Biochemist: The target is endoribonuclease YbeY from a Parachlamydiaceae bacterium.

Target sequence: MTQKKTQLVTAHSIDTVSVYNTQRRFPIDAKAVEAIAREVVALEGRFCHEVALHFVGVQRICSLHAQFFDDPSVTDCISFPIDSEEEGPYKFLGEVFVCPDTAWKYVKAHGGLLYEEITLYIVHGLLHLLGYDDIEEADVLQMREREHFHMENLKKQKLELRQRE

Starting minibinder: RRHRSHRMDLRAVADTATAAQLEGIAQILIQRNPDPDIPRHREFYERVEARAKELGLWEDRFYFDDDGRLRAR

Here is the predicted structure of the unmutated complex.
């Protein structure tokens, strides 16, 4: 066994990215989401067979929040890691649920670009699946640093969720 | 206020899931339909089954089909 982890990471990071969009208010380019997910996982030096990203409305995100966390209030995204082991014959990284309406409300109140905010939720959710956390202060700083890194890289690579709009 | 997101590792919590949490875990497994011939997947299916039995949900709400895949009634 002489194959290095770095070579596998740079060649291929995700076999299948599943994108489910059940909200209709904000268009979501599924191909862009797929490319973003592959780039983030690759640059974190990781691999998985499958990851799923869901774009849902307020009612659905509140229902999930209540079901799993006993809190029916709105939130921006929820992440469910499934296979945390580094190796195995098939790895489901997990599920990320993103609420674009929450991103819109944030941007309306604080400024910024809607699709940048949605992309940040995607990046944040993926980082959670990859083992980053944001409970303790040191973990929060690391999460923010990785978020900044990926957001800057995606801009440089022109991997934008909504182009020319 | 930004990033009030939550994280819950579904495999890690399966043994202690509430009924609401187990319903959610089961629906995700049914949708993703992982291959039960893979040992890691079979282990996860079995942990969900065991917890569902503890909660009185097995057979009434959930079962394995002839291929060993999780289904809801």
């Amino acid at each position: 066994m002489t194959q290095k982890k770095t070579q596998l990471v740079t060649a291929h990071s995700i076999d299948t990215v599943s994108v489910y969009n059940t909200q209709r208010r904000f268009p979501i380019d599924a191909k862009a989401v797929e490319a973003i997910a592959r780039e983030v996982v690759a640059l974190e030096g990781r691999f998985c067979h499958e990851v799923a990203l869901h774009f849902v409305g307020v009612q659905r995100i509140c229902s999930l929040h209540a079901q799993f966390f006993d809190d029916p209030s709105v939130t921006d995204c929820i992440s469910f890691p499934i296979d945390s082991e580094e190796e195995g014959p098939y790895k489901f990284l997990g599920e990320v649920f993103v609420c674009p309406d929450t991103a819109w409300k944030y941007v309306k109140a604080h400024g910024g670009l809607l699709y940048e905010e949605i992309t940040l939720y995607i990046v944040h959710g993926l980082l959670h699946l990859l083992g980053y956390d944001d409970i303790e202060e040191a973990d929060v700083l690391q999460m923010r640093e990785r978020e900044h890194f990926h957001m800057e890289n995606l801009k440089k690579q022109k991997l934008e969720l909504r182009q020319r709009e | 206020r930004r990033h009030r997101s939550h994280r819950m590792d579904l495999r890690a919590v399966a043994d202690t899931a509430t009924a609401a949490q187990l319903e959610g875990i089961a629906q995700i497994l049914i949708q993703r339909n992982p291959d039960p011939d893979i040992p890691r997947h079979r282990e996860f299916y079995e942990r969900v089954e065991a917890r569902a039995k503890e909660l009185g949900l097995w057979e009434d709400r959930f079962y394995f089909d002839d291929d060993g895949r999780l289904r809801a009634r």

Structural biologist: All structures and binding effects here are computed rather than measured, so they may be mistaken.

Biochemist: What does S5A+D9E+L10V do?

Structural biologist: In the binder's opening loop, Ser5 touches target Cys77 and hydrogen-bonds to His124, while Asp9 grazes the surface. Leu10, in helix 1, lies against target Phe68, Phe80 and Ile82 and bonds backbone to backbone with Pro81. Predicted binding is much weaker, so the starting design stays the reference. Glu9 reaches target Pro81, but Ala5 makes no lasting contact and Val10 keeps only Phe80. Both shortened side chains may contribute.

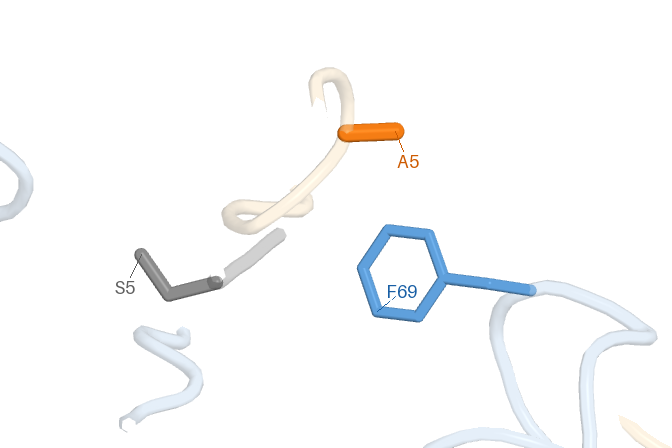
S5A near target Phe69, with the old binder overlaid on the new pose, the old side chain gray, the new orange and target residues blue. Dashes in these pictures mark polar contacts in a single prediction; only those that persist from model to model count as bonds in the text.

Biochemist: And R7V+R61K?

Structural biologist: Loop residue Arg7 rests on target Pro81 and His128 and forms a salt bridge with Asp133. Arg61, in helix 4, has no stable target contact. Predicted binding is stronger, and this becomes the reference. Val7 trades the salt bridge for contact with target Ser79, while Lys61 stays off the interface. Closer packing might help, but neither edit is isolated.

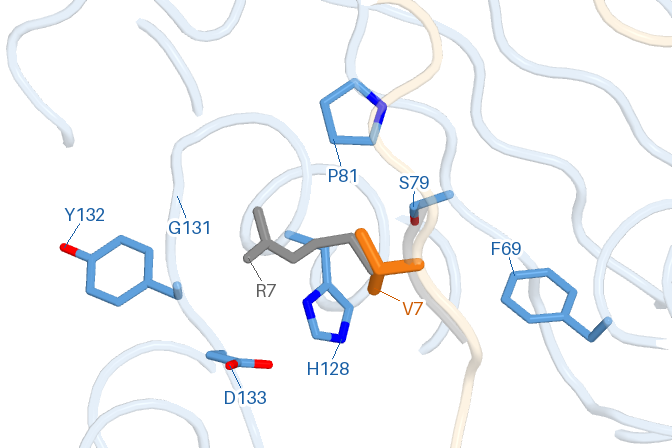
R7V with target Ser79, Pro81, His128 and Asp133.

Biochemist: What about S5Q+L10I?

Structural biologist: In this reference, Ser5 hydrogen-bonds to target His124 and His128, and Leu10 touches Phe68 and Phe80. The pair is predicted to be deleterious and is dropped. Gln5 moves to target Asp134 and Ile135, while Ile10 exchanges Phe68 for Ile82. Branching close to the backbone may keep isoleucine from spanning both aromatic rings.

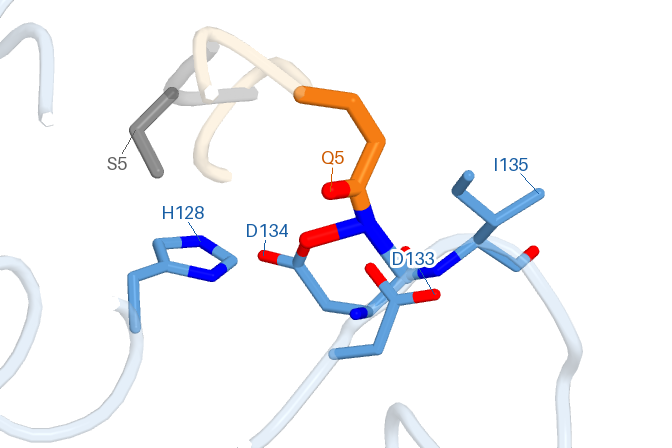
S5Q near target Asp134 and Ile135, with the old binder overlaid on the new pose.

Biochemist: How does M8F+A20P fare?

Structural biologist: Loop residue Met8 nestles among target Phe68, Phe69 and Phe80, and Ala20 in helix 2 contacts Gln67. Predicted binding is far weaker. Phe8 keeps the same partners and Pro20 retains a backbone bond to target Gln67, but contacts slip at binder Val7, Ile28 and Arg32. Either rigid ring could be shifting the fit.

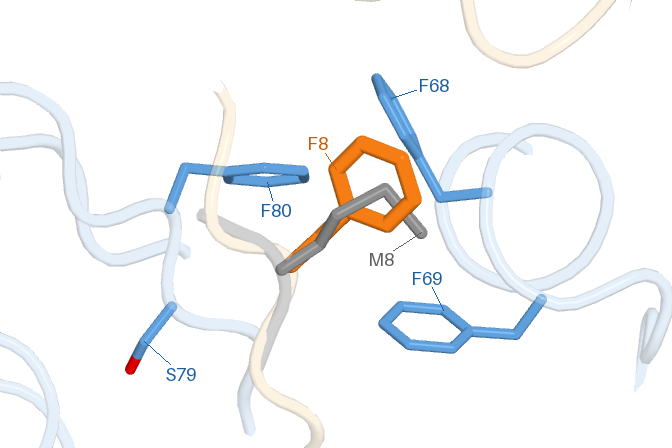
M8F among target Phe68, Phe69 and Phe80.

Biochemist: What happens with R2S+S5D+R40V?

Structural biologist: Arg2, in the opening loop, contacts target Tyr106 and Leu120 and pairs with Glu117. Ser5 bonds to the two target histidines, and Arg40 in helix 3 touches Asp83 and the Glu87 backbone. The variant is predicted to be strongly deleterious. Ser2 loses its anchoring contacts, and Val40 moves to target Tyr90. Asp5 keeps the histidine bonds but approaches target Asp134. Removing positive charge and adding negative charge probably suits these acidic surroundings poorly.

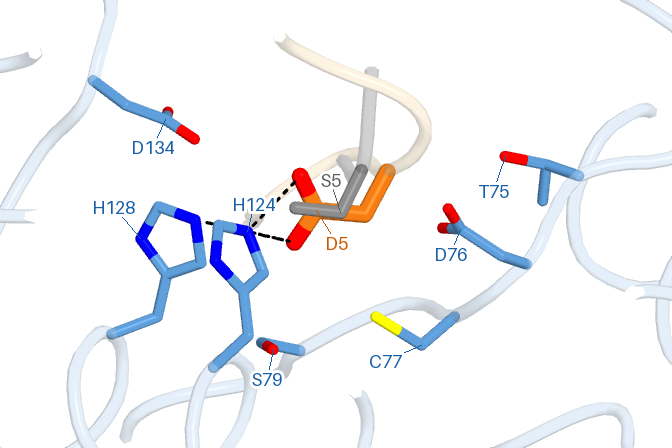
S5D with target His124, His128 and Asp134.

Biochemist: And L10Y+R32Y+P34W?

Structural biologist: Leu10 sits on the target phenylalanines. Arg32, in helix 2, forms salt bridges with target Glu50 and Glu95, and both it and loop residue Pro34 touch Phe92. Predicted binding is much weaker, with no reliable arrangement of the complex. Added bulk or lost charge pairing could be responsible.

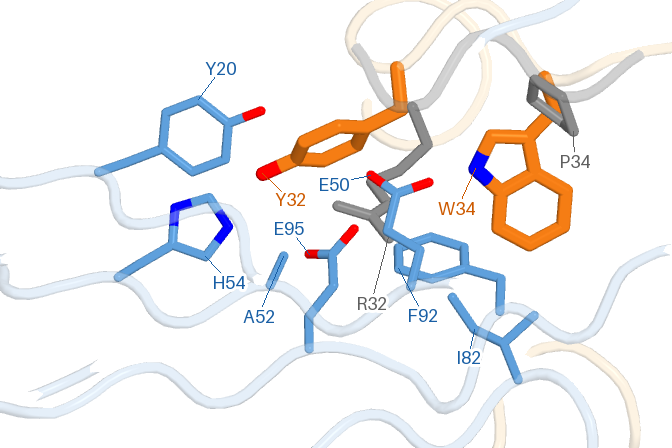
R32Y and P34W near target Glu50, Phe92 and Glu95.

Biochemist: What comes of H3L+V7Y+I38Y?

Structural biologist: These are all loop positions. His3 brushes target Asp76, Val7 covers Ser79, Pro81 and His128, and Ile38 meets Pro89 and Tyr90. The combination is predicted to be neutral, so the reference stands. Leu3 gains target Leu120, Tyr121 and His124, Tyr7 adds a hydrogen bond to Asp133, and Tyr38 keeps the same neighbors. These sites seem to accept larger groups without a net gain.

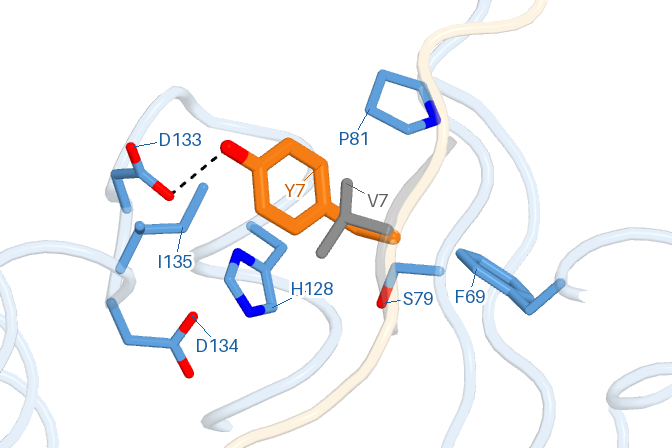
V7Y with target Pro81, His128 and Asp133.

Biochemist: How about L10P+I38N+H41F?

Structural biologist: Leu10 has its backbone bond to target Pro81, Ile38 touches Pro89 and Tyr90, and His41 in helix 3 contacts Tyr90 and Phe92. Predicted binding is far weaker. Pro10 lacks the amide hydrogen, which likely explains why the backbone bond disappears. Asn38 nearly lets go, and Phe41 shifts to target Ile82.

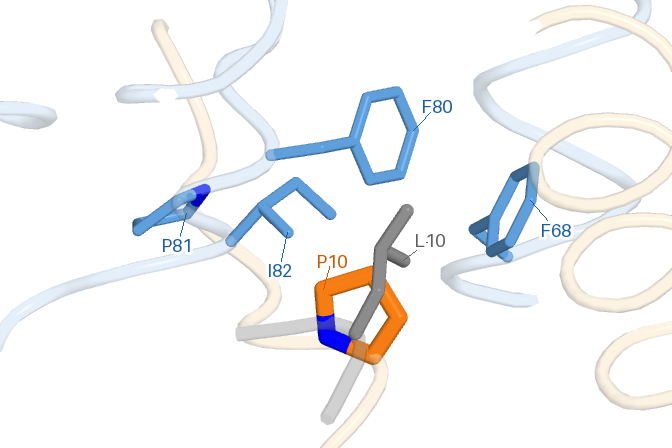
L10P with target Phe68, Phe80, Pro81 and Ile82.

Biochemist: What does R32H+P34R do?

Structural biologist: Arg32 bridges target Glu50 and Glu95, with Pro34 against Phe92. This pair is predicted to be highly deleterious. His32 hydrogen-bonds to target Glu95 and Arg34 takes over Glu50, but binder Ile38 and His41 lose contacts. Relocating the charge apparently cannot replace the original arrangement.

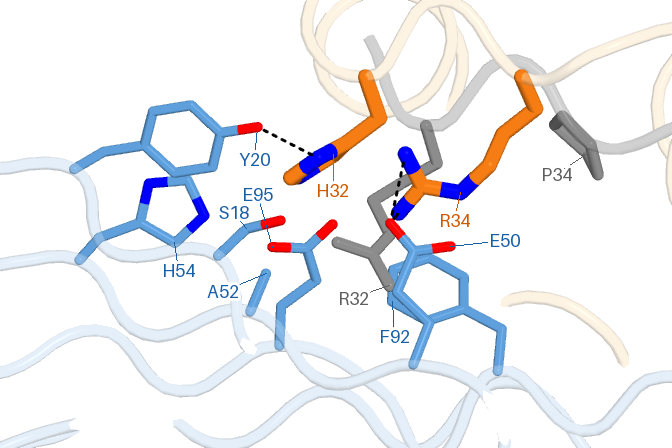
R32H and P34R with target Glu50, Phe92 and Glu95.

Biochemist: And H41Y+F44Y?

Structural biologist: His41 lies against target Tyr90 and Phe92, while Phe44, also in helix 3, only skims Ile82. Predicted binding is weaker. Tyr41 gains a hydrogen bond to target Asp83 but leaves Phe92, as does binder Pro34. Tyr44 remains marginal. The contacts don't reveal which edit is responsible.

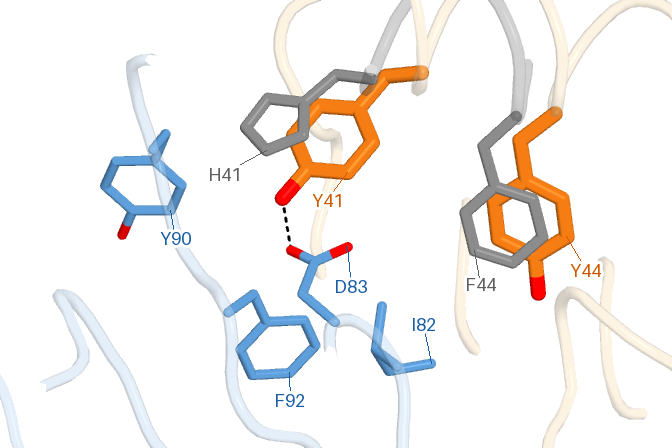
H41Y and F44Y near target Ile82, Asp83, Tyr90 and Phe92.

Biochemist: What about V7I+I28L+Q31R?

Structural biologist: Val7 covers target Ser79, Pro81 and His128. In helix 2, Ile28 contacts target Phe80 and Glu95, and Gln31 grazes Tyr20 and His54. The variant is predicted to be strongly deleterious. Ile7 keeps its partners, but Leu28 swaps target Phe80 for Ile82. Arg31 pairs with target Glu95, while binder Pro34 and His41 leave Phe92. Helix 2 may be seated less well.

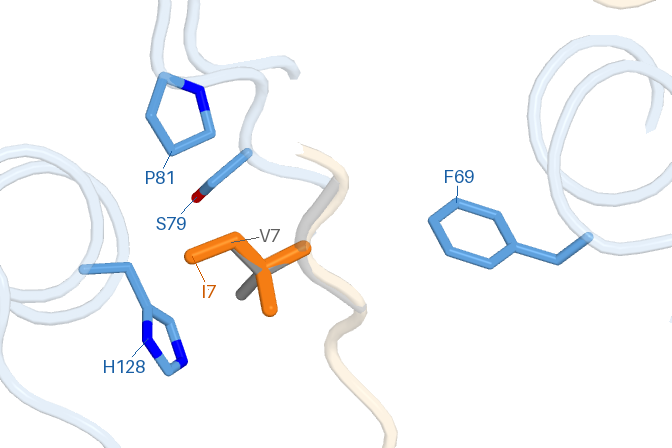
V7I with target Ser79, Pro81 and His128.

Biochemist: How does H6D+R40N+F44L compare?

Structural biologist: Loop residue His6 hydrogen-bonds to target His65, touches Phe69, and makes backbone bonds with Cys77 and Ser79. Arg40 rests on target Asp83, and Phe44 skims Ile82. Predicted binding is essentially unchanged, and the reference stays. Asp6 bonds to target His65 and Thr75, Asn40 bonds to Asp83 and Tyr90, and Leu44 remains peripheral. New polar contacts may offset those lost.

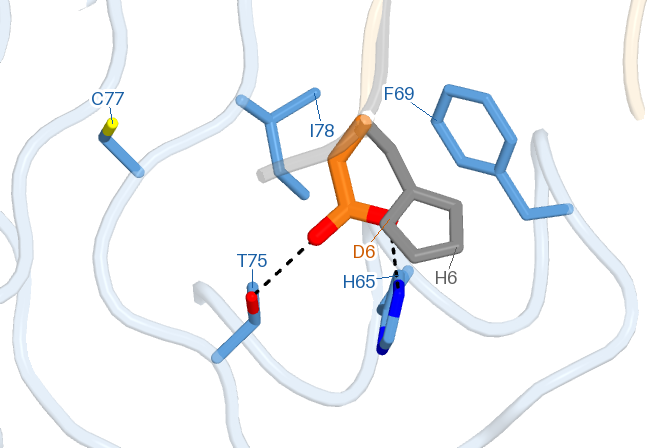
H6D with target His65, Phe69, Thr75 and Ile78.

Biochemist: And I28V+H41F+F44M?

Structural biologist: Ile28 touches target Phe80 and Glu95, His41 meets Tyr90 and Phe92, and Phe44 is near Ile82. Predicted binding is much weaker. No dependable placement emerges, so there are no new contacts to explain it.

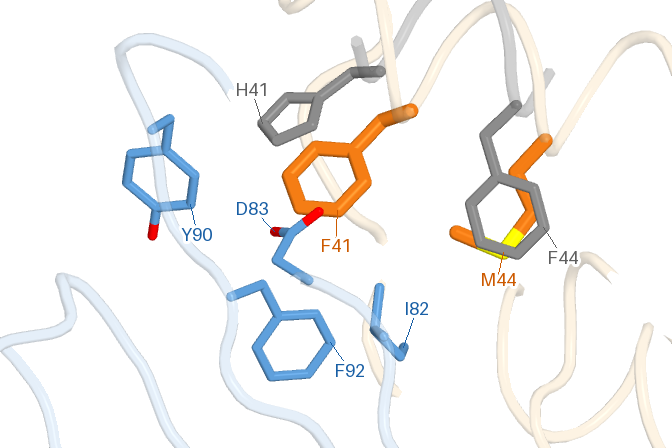
H41F and F44M near target Ile82, Tyr90 and Phe92.

Biochemist: What happens with Q21E+I28Y?

Structural biologist: Gln21, in helix 2, rests on target Phe68 and hydrogen-bonds to its backbone, while Ile28 sits against Phe80 and Glu95. The pair is predicted to be severely deleterious, and the binding position is uncertain. Glutamate lacks glutamine's hydrogen-bond donor, and tyrosine may be too large.

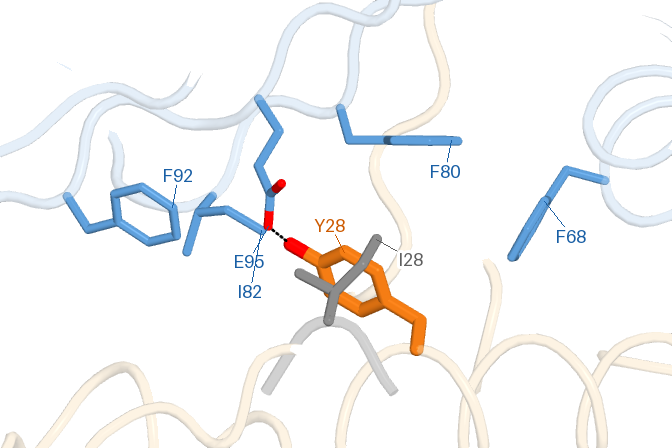
I28Y near target Phe68, Phe80 and Glu95.

Biochemist: How about S5T+H41K?

Structural biologist: Ser5 bonds to target His124 and His128, and His41 contacts Tyr90 and Phe92. Predicted binding is far weaker. Thr5 touches both histidines but bonds only to His124, and Lys41 disengages. Binder Ala20 and Gln21 also lose their hydrogen bonds to the target, suggesting a wider shift.

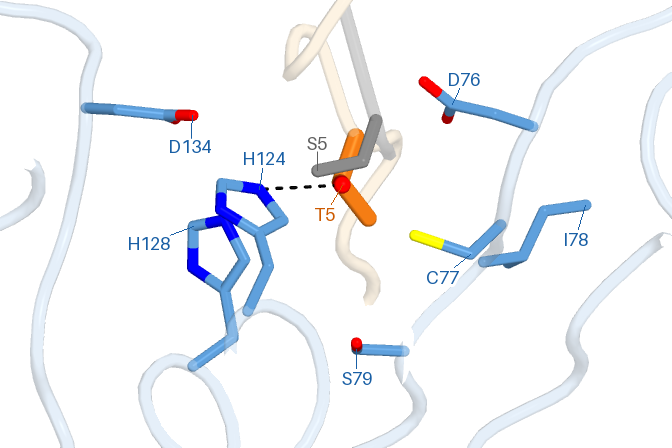
S5T with target Cys77, Ile78, His124 and His128.

Biochemist: What does H3E+M8Y do?

Structural biologist: His3 just reaches target Asp76, and Met8 sits among Phe68, Phe69 and Phe80. The effect is predicted to be strongly deleterious. Glu3 places a negative charge near target Asp76, and Tyr8 loses Phe69. A stiff ring may fit this cluster less well than flexible methionine.

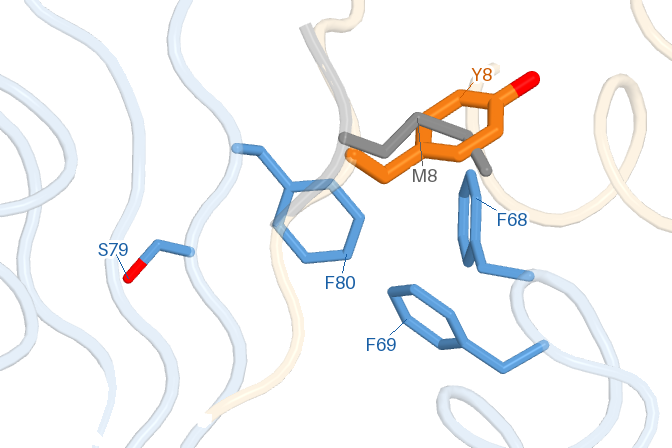
M8Y with target Phe68, Phe69 and Phe80.

Biochemist: And R2N+M8Y?

Structural biologist: Arg2 holds target Tyr106, Glu117 and Leu120, and Met8 occupies the phenylalanine cluster. Predicted binding is much weaker, without a trustworthy pose. Asparagine cannot supply the salt bridge, though Tyr8 is also suspect.

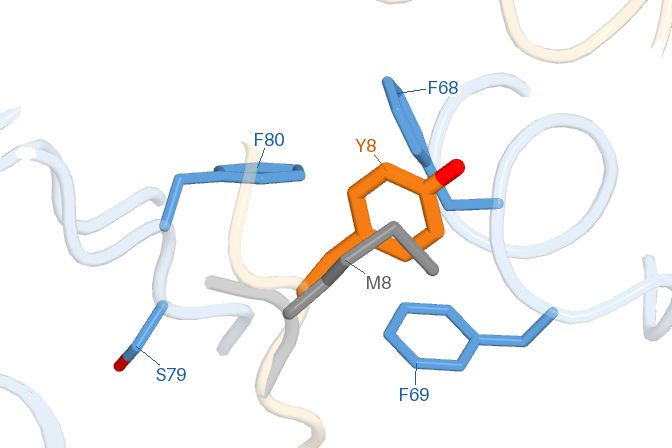
M8Y near target Phe68, Phe69, Ser79 and Phe80.

Biochemist: What about M8L+R32K+R40E?

Structural biologist: Met8 touches the three target phenylalanines, Arg32 pairs with Glu50 and Glu95, and Arg40 lies on Asp83. This is predicted to be highly deleterious. Leu8 preserves its contacts, but Lys32 loses target Glu95 and Glu40 leaves Asp83. Poorer charge matching is a plausible cause.

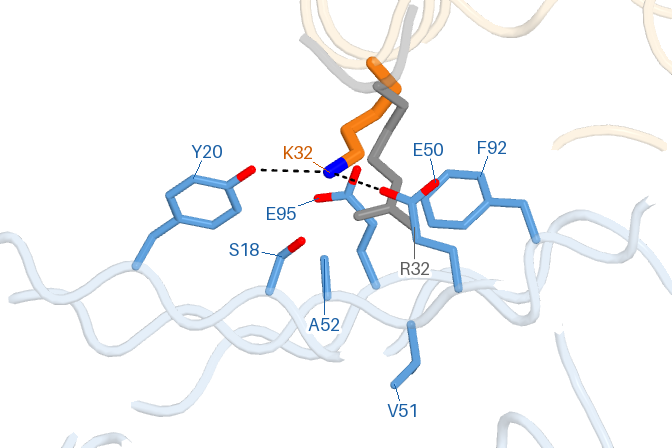
R32K with target Tyr20, Glu50, Phe92 and Glu95.

Biochemist: How does H6D+V7R+H41Y fare?

Structural biologist: His6 contacts target His65 and Phe69, Val7 covers Ser79, Pro81 and His128, and His41 meets Tyr90 and Phe92. The variant is predicted to be beneficial and becomes the reference. Asp6 bonds to target His65 and Thr75, despite nearby Asp76. Arg7 restores the Asp133 salt bridge and bonds to the His128 backbone. Tyr41 bonds to target Asp83 and the Phe92 backbone. Asp6 and Tyr41 each appeared earlier in variants that did not improve, so the benefit may depend on the combination.

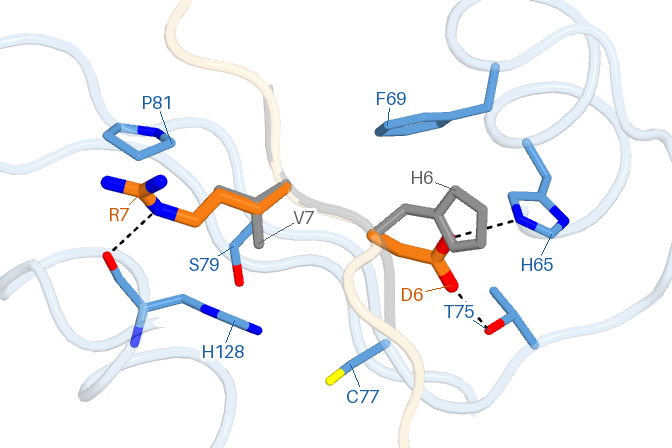
H6D and V7R with target His65, Thr75, Pro81 and His128.

Biochemist: Which design is best overall?

Structural biologist: That one, which differs from the start by H6D+H41Y+R61K. Its interface is confidently modelled, and its predicted binding is much stronger than the starting design's.

Final sequence: RRHRSDRMDLRAVADTATAAQLEGIAQILIQRNPDPDIPRYREFYERVEARAKELGLWEDKFYFDDDGRLRAR

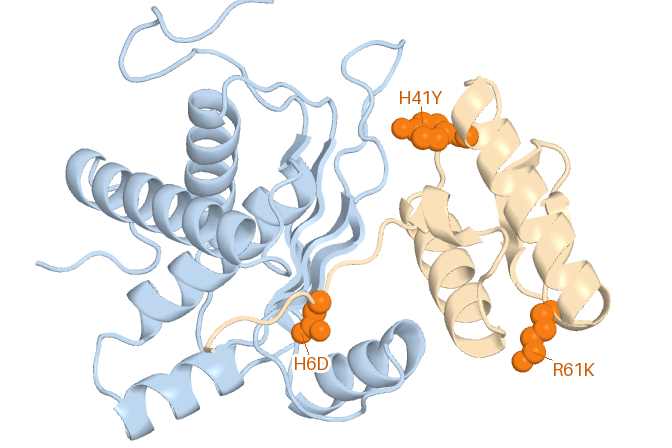
The final complex, with the target pale blue, the binder pale orange and side chains that differ from the start as orange spheres.

Biochemist: So what does this target want from a binder?

Structural biologist: The predictions favor an extended loop whose backbone pairs with target Ser79 and Pro81, with Met8, Leu10 and Ile28 covering the hydrophobic patch around target Phe80. They favor arginine at binder positions 2, 11 and 32, facing target Glu117, Asp83 and the Glu50 and Glu95 pair, respectively. They also favor a small serine at 5 and glutamine at 21 beside target Phe68.

Binder position 7 appears more tolerant. The best combination has arginine there, with hydrogen-bonding Asp6 and Tyr41. The predictions argue against rings at 8, 10 and 28, shortening Leu10, replacing Arg2 or Arg32, and adding acidic groups at 3, 5 or 40. Because edits always came in groups, each single-position preference remains an inference.